User: A loop phenylalanine, flanked by glutamate and valine, marks this site on the DUF4352 domain-containing protein from Vulcanimicrobiota bacterium.

The target: MRLPSWLAAFGLGFAFFGMSPSPGAAWTEAGAAPKATAEGGSHQLNALQGCMNQWLFNGVWRVKVLKVESITKEFVNYPGYGVTIQVRNGSKKTTSMPYTGVADGGTLVLDDGNTLELDTEPMIAWHPYFYKDLPPSAGFTFTLDYYLPNKPDSVPKPQKWLLEVDPKKEGTTAPRYTTAEPSVRVDLRCDKGA

The starting antibody Fv: VH: EVQLQQSGAELARPGASVKLSCKASGYTFTDYYMQWVKQRPGQGLEWIGAIWAEADFTRYIQNFKGKATLTADKSSSTAYMQLSSLASEDSAVYYCARGIARHGISAMAYWGQGTSVTVSS VL: DIVMTQSPASLSMAIGEKVTIRCITSTDVKNYLNWYQQKPGEPPKLLISEKNNRLPGVPSRFSSSGYGTDFVFTIENMLSEDVADYYCLQTYSLPSTFGGGTKLEIK

This is the structural model for those sequences.
């Protein structure tokens, strides 16, 4: 029996068409194929890939990016981006994100190649969600606020959102991920919802 | 047009409790922490704690754990602070304040007018 | 908790003189150091936030410098309206903590 119904909508069509899936695309949610870039890149190039408004499932976590919005820190005018995510526990056990090796706060990649990490202030707001013990199928929605450290005349645009997962990180309960590289990479310039 | 309207002055006896209110308007209440600050007469500012109503999340400085209890009512955009077991050192002006950044503790740019609490025997 | 050491505790200055107030933090707060002015009977007013950003309406004679653990607040050319109490605040780590304050008076 295949995985839950939203995975079944994709998985049913791929392996049994007589159609060789483009090797990396067919059984990953993203249709992303890390094989095309396997030798050329960073650790994230082998990650589970997808678009905005697409559920990505690594065997433990279902993650979707719903929205990216421009933000400004009031009065001091540092520009930034609010990235709204949905997270659900797709495993059979109650667990939390850090307990399964998920890195804190994610990473926002801008189109100039620079990255933003969650500053200490927004991280405090994030921690009640990050550390929450979620029963199977439970989840949450949260907006991660990433601020630039400067005020450039031309603000770089969001390109990708990255969620690093290290299942071998100390203190992790080694959950059953469906890929050797369970990290998530969302292209913020494409949208599979609507 | 952000406004924080605090409740009126309180006079209490030692050992009693009081509950202070801070009604917010002009912004989305659940997007921001409400922070609370104490100032005794002729003394400096003390950060008490903060509440984020969306997550029902609170944080206190150690000296106020057990003394102050922060709550919020999302439907009325009102934050509350209850002070328990009042003593003379609790006589102060108490401020509520909102920071410059949503979804985080940040510099307090908007302040209520303050509520005076007087504890007398 | 991050301990904030603000100095001096009081300061008397003549009009036109330069005011200097220092804030030392017990651990690194990066650029999350803020400066407040408070006049009697009023709530505190945020003057400068995060790295030397003056808020709207704050005169250019007010400035701040520093990063990490050592911060300096400066008023160039003191005016009579600058008589107030001044506080630093770190917003890097919970709980947020204030400096002890500086009472600024006219000589």
């Amino acid at each position: 029996m295949r995985l839950p119904s939203w995975l079944a909508a994709f998985g049913l069509g791929f392996a049994f068409f007589g159609m060789s899936p483009s090797p990396g695309a067919a059984w990953t949610e993203a249709g992303a194929a890390p094989k095309a870039t396997a030798e050329g890149g960073s650790h994230q190039l082998n990650a589970l890939q997808g678009c905005m408004n697409q559920w990505l499932f690594n065997g433990v976590w279902r993650v979707k990016v719903l929205k990216v919005e421009s933000i400004t820190k009031e009065f001091v005018n540092y520009p930034g981006y609010g990235v709204t995510i949905q997270v659900r526990n797709g495993s059979k056990k109650t667990t939390s994100m850090p307990y399964t090796g998920v890195a804190d706060g994610g990473t926002l990649v801008l189109d100039d190649g620079n990255t933003l990490e969650l500053d200490t202030e927004p991280m405090i707001a994030w921690h009640p969600y990050f550390y929450k013990d979620l029963p199977p199928s439970a989840g949450f929605t949260f907006t991660l606020d990433y601020y630039l450290p400067n005020k450039p005349d031309s603000v770089p645009k969001p390109q990708k959102w990255l969620l690093e997962v290290d299942p071998k990180k100390e203190g992790t309960t080694a959950p059953r991920y469906t890929t050797a590289e369970p990290s998530v990479r969302v292209d913020l310039r494409c949208d599979k919802g609507a | 047009e952000v406004q924080l309207q605090q409740s009126g002055a309180e006079l209490a006896r030692p050992g009693a409790s009081v509950k202070l209110s801070c009604k917010a308007s002009g912004y989305t209440f659940t997007d921001y922490y409400m922070q609370w600050v104490k100032q005794r007469p002729g003394q400096g500012l003390e950060w008490i704690g903060a509440i984020w109503a969306e997550a029902d999340f609170t944080r206190y400085i150690q000296n106020f754990k057990g003394k102050a209890t922060l709550t919020a009512d999302k439907s009325s955009s009102t934050a509350y602070m209850q002070l328990s077991s009042l003593a003379s050192e609790d006589s102060a002006v108490y401020y509520c304040a909102r920071g410059i950044a949503r979804h985080g503790i940040s510099a307090m740019a908007y302040w209520g007018q303050g509520t005076s609490v007087t504890v007398s025997s | 908790d991050i301990v904030m050491t603000q100095s001096p505790a009081s300061l008397s200055m003549a009009i036109g003189e330069k005011v200097t107030i220092r804030c030392i933090t017990s651990t690194d707060v990066k650029n999350y150091l803020n400066w407040y002015q408070q006049k009697p009977g009023e709530p505190p007013k945020l003057l400068i936030s995060e790295k030397n950003n003056r808020l709207p309406g704050v005169p250019s004679r007010f400035s701040s410098s520093g990063y990490g653990t050592d911060f300096v607040f400066t008023i160039e050319n003191m005016l009579s309206e600058d008589v107030a109490d001044y506080y630093c605040l770190q917003t890097y780590s919970l709980p947020s903590t204030f400096g002890g304050g500086t009472k600024l008076e006219i000589k």

Model: All structures and binding outcomes here are computed, not measured. Numbering is sequential along each chain. Binder residues carry VH or VL; the others, like that Phe75, are the target's.

User: Should I prioritize VH Y32F, I105S and S106Q with VL Y32D? The VH positions graze Glu74 or Glu121; VL Tyr32 hydrogen-bonds to Asp119 and packs against Glu121.

Model: No particular reason; predicted binding is about unchanged, so the start remains the working design. VL Asp32 loses contact, while new backbone hydrogen bonds from VH 105 and 106 to Glu121 may compensate.

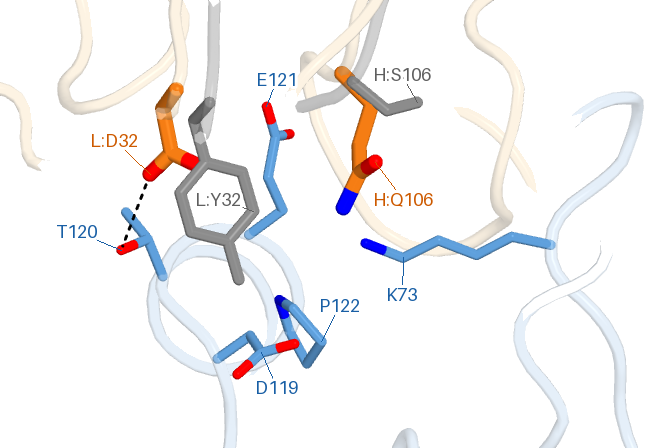
VL Y32D and VH S106Q near Asp119 and Glu121, with old side chains gray, new ones orange and target residues blue. These views use one predicted model apiece and draw its polar contacts as dashes; a bond that most other predictions lack is treated as absent in the text.

User: Where does VH W52Y, A53P and A101V land? In CDR-H2, VH Trp52 rests on Ala125, Tyr129 and Phe142, and VH Ala53 touches nothing; in CDR-H3, VH Ala101 meets Lys73.

Model: Above the start in the predictions, becoming the working design. VH Tyr52 touches less, but VH Val101 adds Glu121, VH Phe57 gains Tyr129 and VH His103 gains Phe142. That packing may outweigh the lost hydrogen bonds, though no single mutation can be credited.

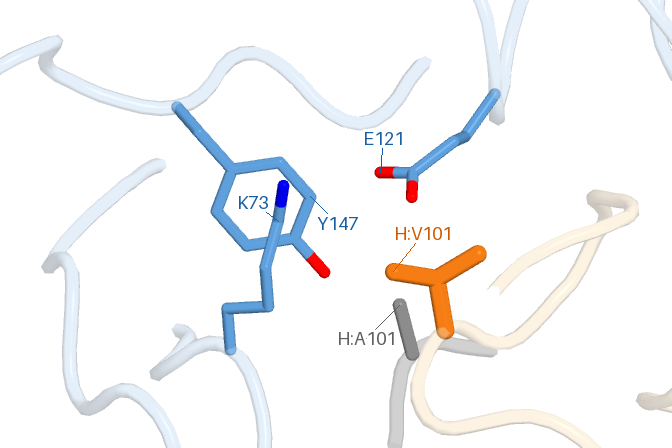
VH A101V with Lys73, Glu121 and Tyr147.

User: Is VL Y92F a gain-of-affinity mutation? This CDR-L3 tyrosine leans on Thr120.

Model: No, predicted affinity is about the same. Phenylalanine only brushes Thr120, so that contact and the hydroxyl seem dispensable.

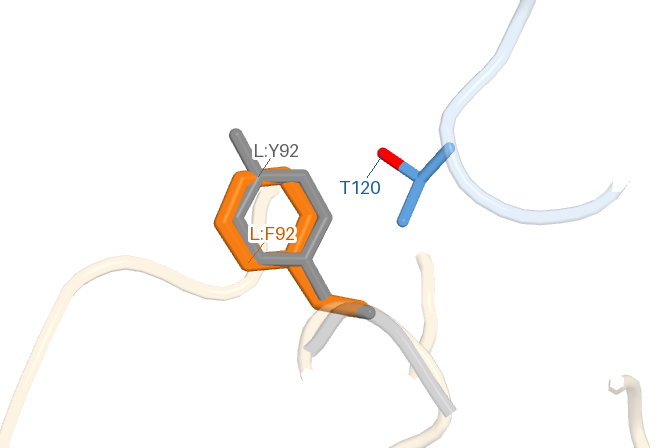
VL Y92F beside Thr120.

User: Keep, cut or indifferent on VL N53G? This CDR-L2 asparagine packs against Val76 and hydrogen-bonds to Tyr78 and Lys151.

Model: Cut; modelled binding worsens. Glycine makes none of those contacts, and VH Ile100 also leaves Val76. A side chain here probably helps seat the target's loop.

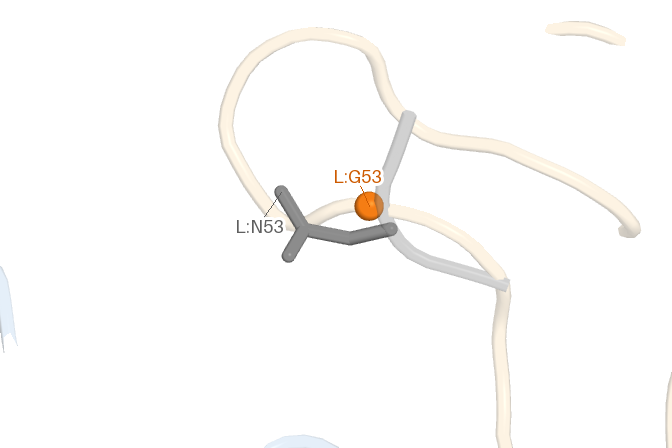
VL N53G, with the old binder overlaid on the new pose and no target residue close enough to draw.

User: Should I prioritize VH R102S, S106R and A107I with VL Y92H? VH Arg102 forms salt bridges with Glu69 and Asp145, the other VH positions lie by Glu121, and VL Tyr92 meets Thr120.

Model: No, deprioritize it; predicted binding falls sharply, with no reliable placement of the antibody. Losing the charge between two acidic strand residues is a plausible cause, though it is not isolated.

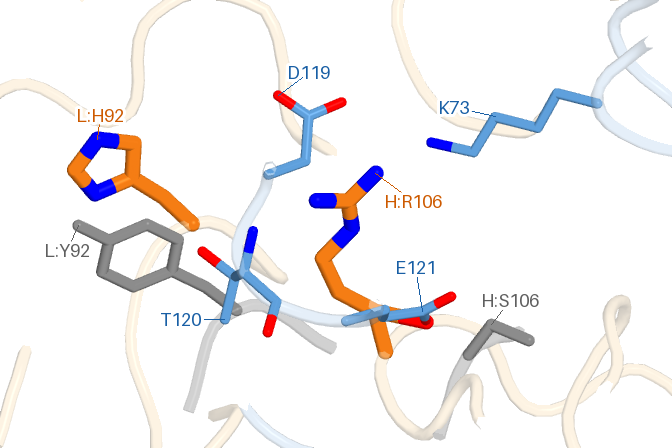
VH S106R and VL Y92H near Thr120 and Glu121.

User: Where does VH Y52N with VL Y32L, N53S and L94D land? In order, the originals touch Tyr129 and Phe142 lightly; Asp119 and Glu121; Val76, Tyr78 and Lys151; and Ile124.

Model: Below the working design, as modelled. The pose shifts, VH Asn52 and VL Leu32 lose contact, and VL Ser53 keeps only Val76. VL Asp94 puts a charge against nonpolar Met123, which may add to the cost.

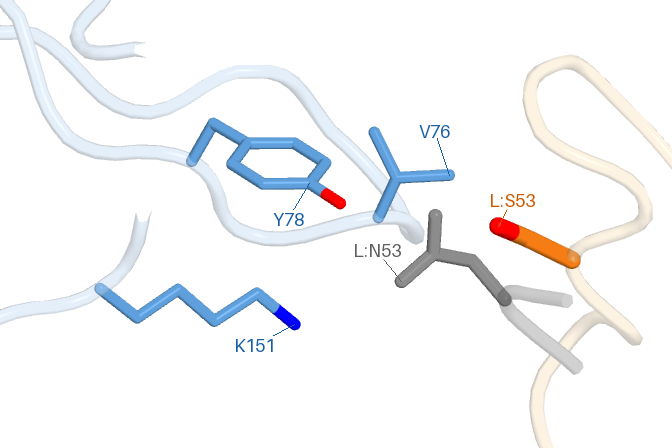
VL N53S with Val76, Tyr78 and Lys151.

User: Does VH G104T gain affinity? This CDR-H3 glycine skims Glu121, Pro122 and Ala125.

Model: Yes, predicted affinity improves, making this the working design. Threonine hydrogen-bonds to Met123's backbone and packs against Ile124. The pose shifts, and VH His103 gains hydrogen bonds to the backbones of Ala125 and Thr143. A small, branched polar side chain apparently helps CDR-H3 settle here.

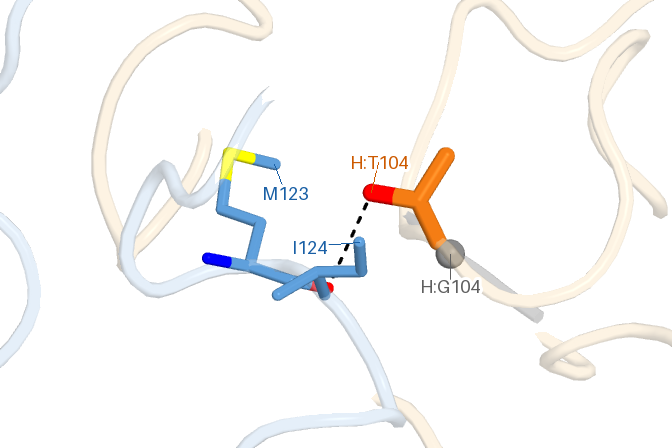
VH G104T by Met123 and Ile124, with the old binder overlaid on the new pose.

User: Your call on VH Y32F and R102Y with VL L55M and Y92W? The originals respectively graze Glu74, bridge Glu69 and Asp145, cover Phe75, and hydrogen-bond to Glu121.

Model: Cut; computed binding is far worse, and no dependable pose emerges. Both variants replacing VH Arg102 behave this way, implicating its salt bridges, although both also change VL Tyr92 and other positions.

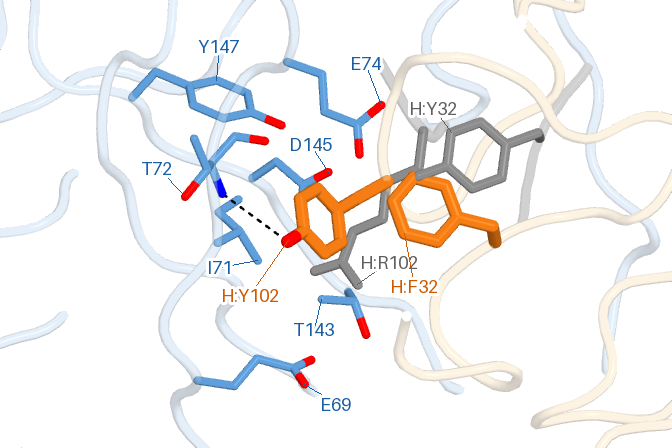
VH R102Y and Y32F with Glu69, Glu74 and Asp145.

User: Should I prioritize VH R59K and I105E with VL E50D? VH Arg59 brushes Pro122, VH Ile105 packs and pairs backbones with Met123, and VL Glu50 forms a salt bridge with Lys73.

Model: No; expected binding falls. VH Lys59 and VL Asp50 lose contact, and VH Glu105 keeps only the backbone bond. Glutamate may suit methionine poorly, but the mutations cannot be separated.

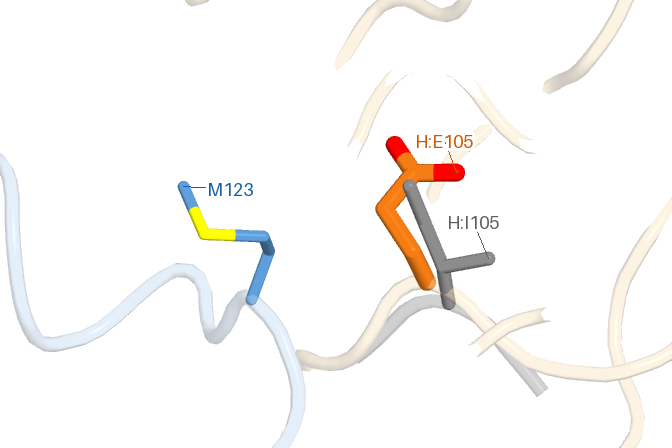
VH I105E beside Met123.

User: Where does VH Y110N with VL E50I and L94F land? VH Tyr110 hydrogen-bonds to Glu74 and covers Phe75, VL Glu50 pairs with Lys73, and VL Leu94 rests on Met123.

Model: Below the working design, by prediction. The pose shifts, VH Asn110 and VL Ile50 lose contact, and VL Phe94 hardly reaches Met123. Losing aromatic cover over Phe75 probably contributes.

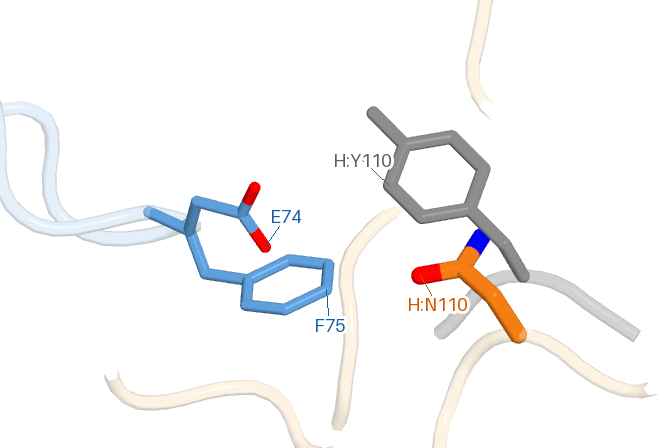
VH Y110N with Glu74 and Phe75.

User: Does VL L33M gain affinity? This CDR-L1 leucine makes no lasting target contact.

Model: No, predicted affinity is about level. Methionine, similarly nonpolar, stays off the target too.

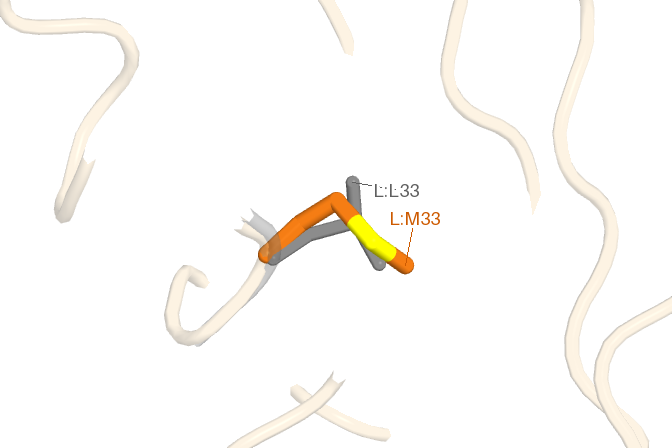
VL L33M, with the old binder overlaid on the new pose and no target residue within drawing range.

User: Your call on VL Y32G, where tyrosine hydrogen-bonds to Asp119?

Model: Indifferent; modelled binding is flat. That bond disappears, as does VL Glu50's salt bridge, while VL Leu94 gains Pro122. Neither polar link appears essential.

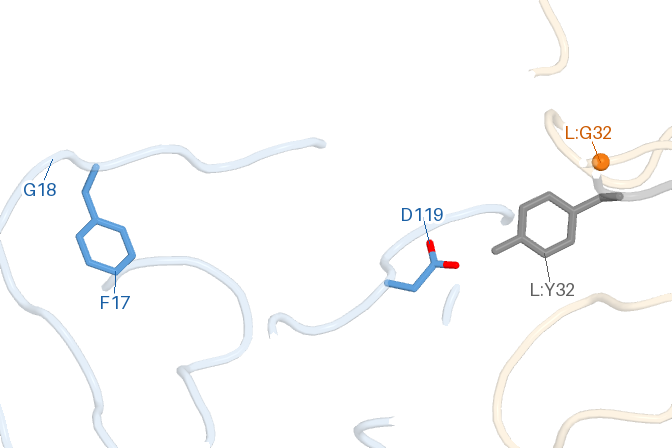
VL Y32G with Phe17, Gly18 and Asp119.

User: Should I prioritize VH F57W and I100R with VL Y92F and S96W? VH Phe57 lies on Pro128 and Tyr129, VH Ile100 on Phe75 and Val76; VL Tyr92 bonds to Glu121, and VL Ser96 grazes Met123.

Model: No; predicted binding drops steeply. VH Trp57 adds Ala125, but VH Arg100 loses Val76, VL Phe92 loses Glu121 and VL Trp96 touches nothing. Added bulk, or positive charge near Lys73, may be responsible; the contacts don't settle it.

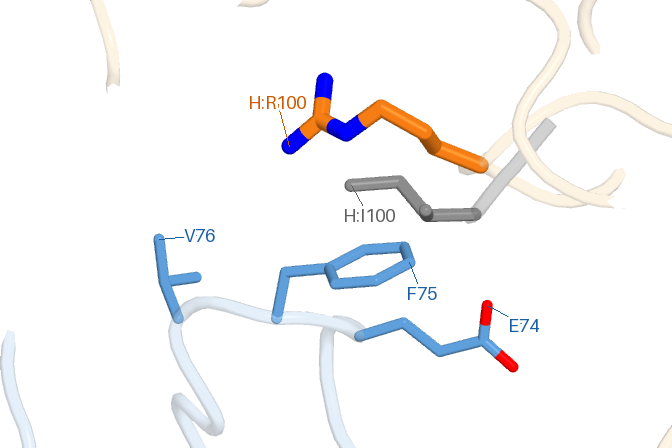
VH I100R with Glu74, Phe75 and Val76.

User: Where does VL Y92G land, given tyrosine's packing and hydrogen bond with Glu121?

Model: On par in the predictions. Glycine only skims Glu121 and Pro122, while VL Lys30 gains a salt bridge with Glu121 that may compensate.

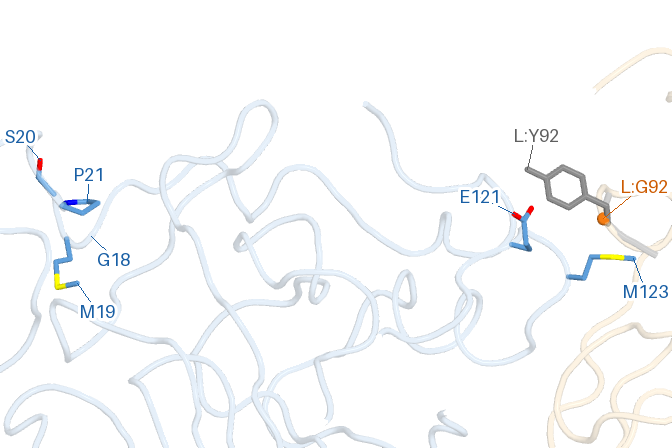
VL Y92G near Glu121 and Met123.

User: Does VH I100T with VL Y32T, L33M and N52G gain affinity? VH Ile100 covers Phe75 and Val76, VL Tyr32 bonds to Asp119, and the other two have no stable contact.

Model: Yes, predicted affinity improves, and this becomes the working design. VH Thr100 retains Phe75, and the mutated VL positions stay clear of the target. VH Thr104 gains packing on Met123 and VL Leu94 on Pro122, perhaps reflecting a better fit. VL L33M alone is neutral, and the credit remains unassigned.

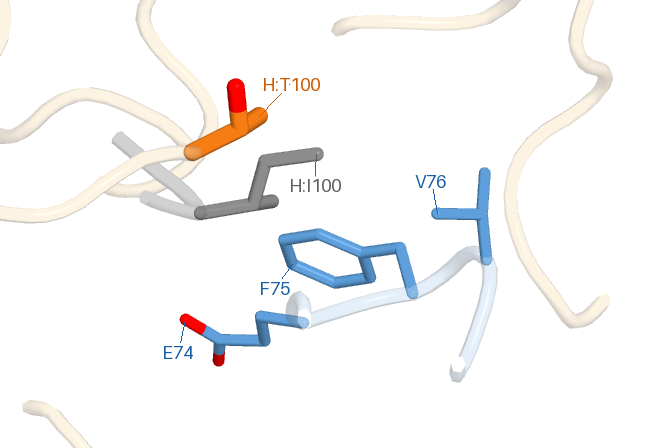
VH I100T with Glu74, Phe75 and Val76.

User: Your call on VL S96G? This CDR-L3 serine just reaches Met123.

Model: Cut; computed binding worsens. Glycine touches nothing, and the newly gained Met123 and Pro122 packing goes. Serine may support neighboring loops, since its own contact explains little.

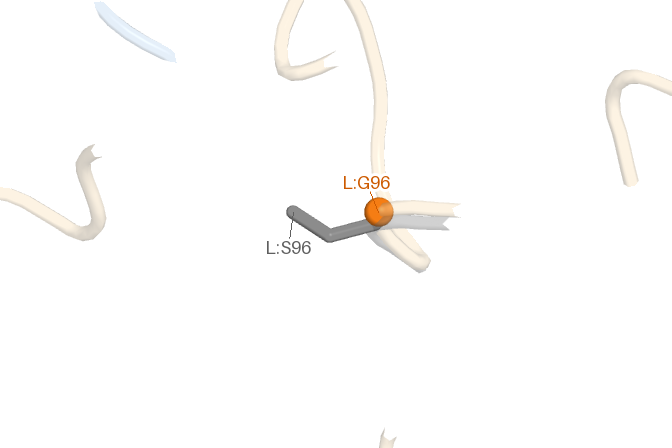
VL S96G, with the old binder overlaid on the new pose and no target residue near enough to show.

User: Should I prioritize VH V101W, where valine packs against Lys73?

Model: No; predicted binding falls. Tryptophan keeps Lys73 and hydrogen-bonds to Glu74's backbone, but VH Tyr110 loses Glu74. The large ring probably disturbs its neighbors.

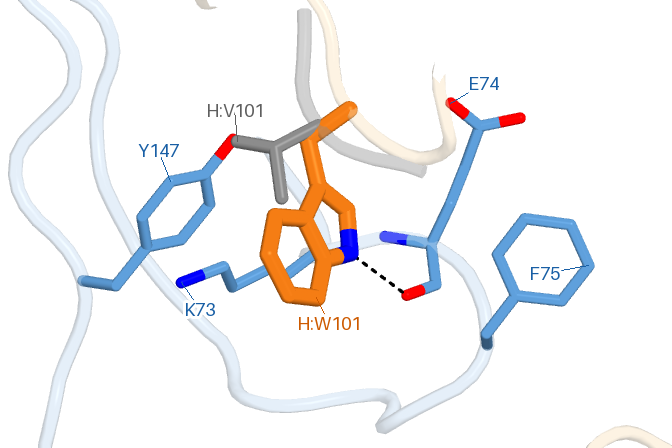
VH V101W with Lys73, Glu74, Phe75 and Tyr147.

User: Which design is best overall, and what does this target want?

Model: The working design, predicted to bind far better than the start, carries VH W52Y, A53P, I100T, A101V and G104T with VL Y32T, L33M and N52G.

Its sequence: VH: EVQLQQSGAELARPGASVKLSCKASGYTFTDYYMQWVKQRPGQGLEWIGAIYPEADFTRYIQNFKGKATLTADKSSSTAYMQLSSLASEDSAVYYCARGTVRHTISAMAYWGQGTSVTVSS VL: DIVMTQSPASLSMAIGEKVTIRCITSTDVKNTMNWYQQKPGEPPKLLISEKGNRLPGVPSRFSSSGYGTDFVFTIENMLSEDVADYYCLQTYSLPSTFGGGTKLEIK

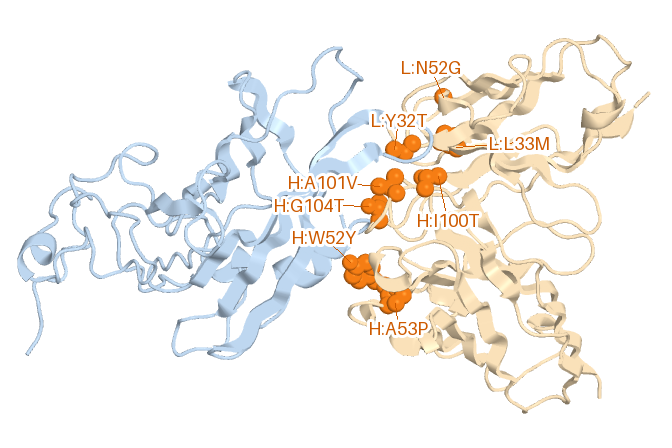
The final complex, target pale blue and binder pale orange, with side chains that differ from the start as orange spheres.

The predictions favor an interface centered on CDR-H3: arginine at VH 102 for Glu69 and Asp145, histidine at VH 103 against Phe142, Thr143 and Asp145, and threonine at VH 104 with isoleucine at VH 105 along Met123. Around Glu74 and Phe75, they favor keeping VH Arg98's charge and the packing of VH Tyr110 and VL Leu55, with VL Asn53 on Val76. VH Tyr52 and Phe57 supply aromatic cover for the helix.

VL 32 and 92 appear tolerant. The predictions disfavor glycine at VL 53 or 96 and tryptophan at VH 101. Less certainly, because these mutations come in groups, they argue against replacing VH Arg102 or placing acidic side chains against Met123.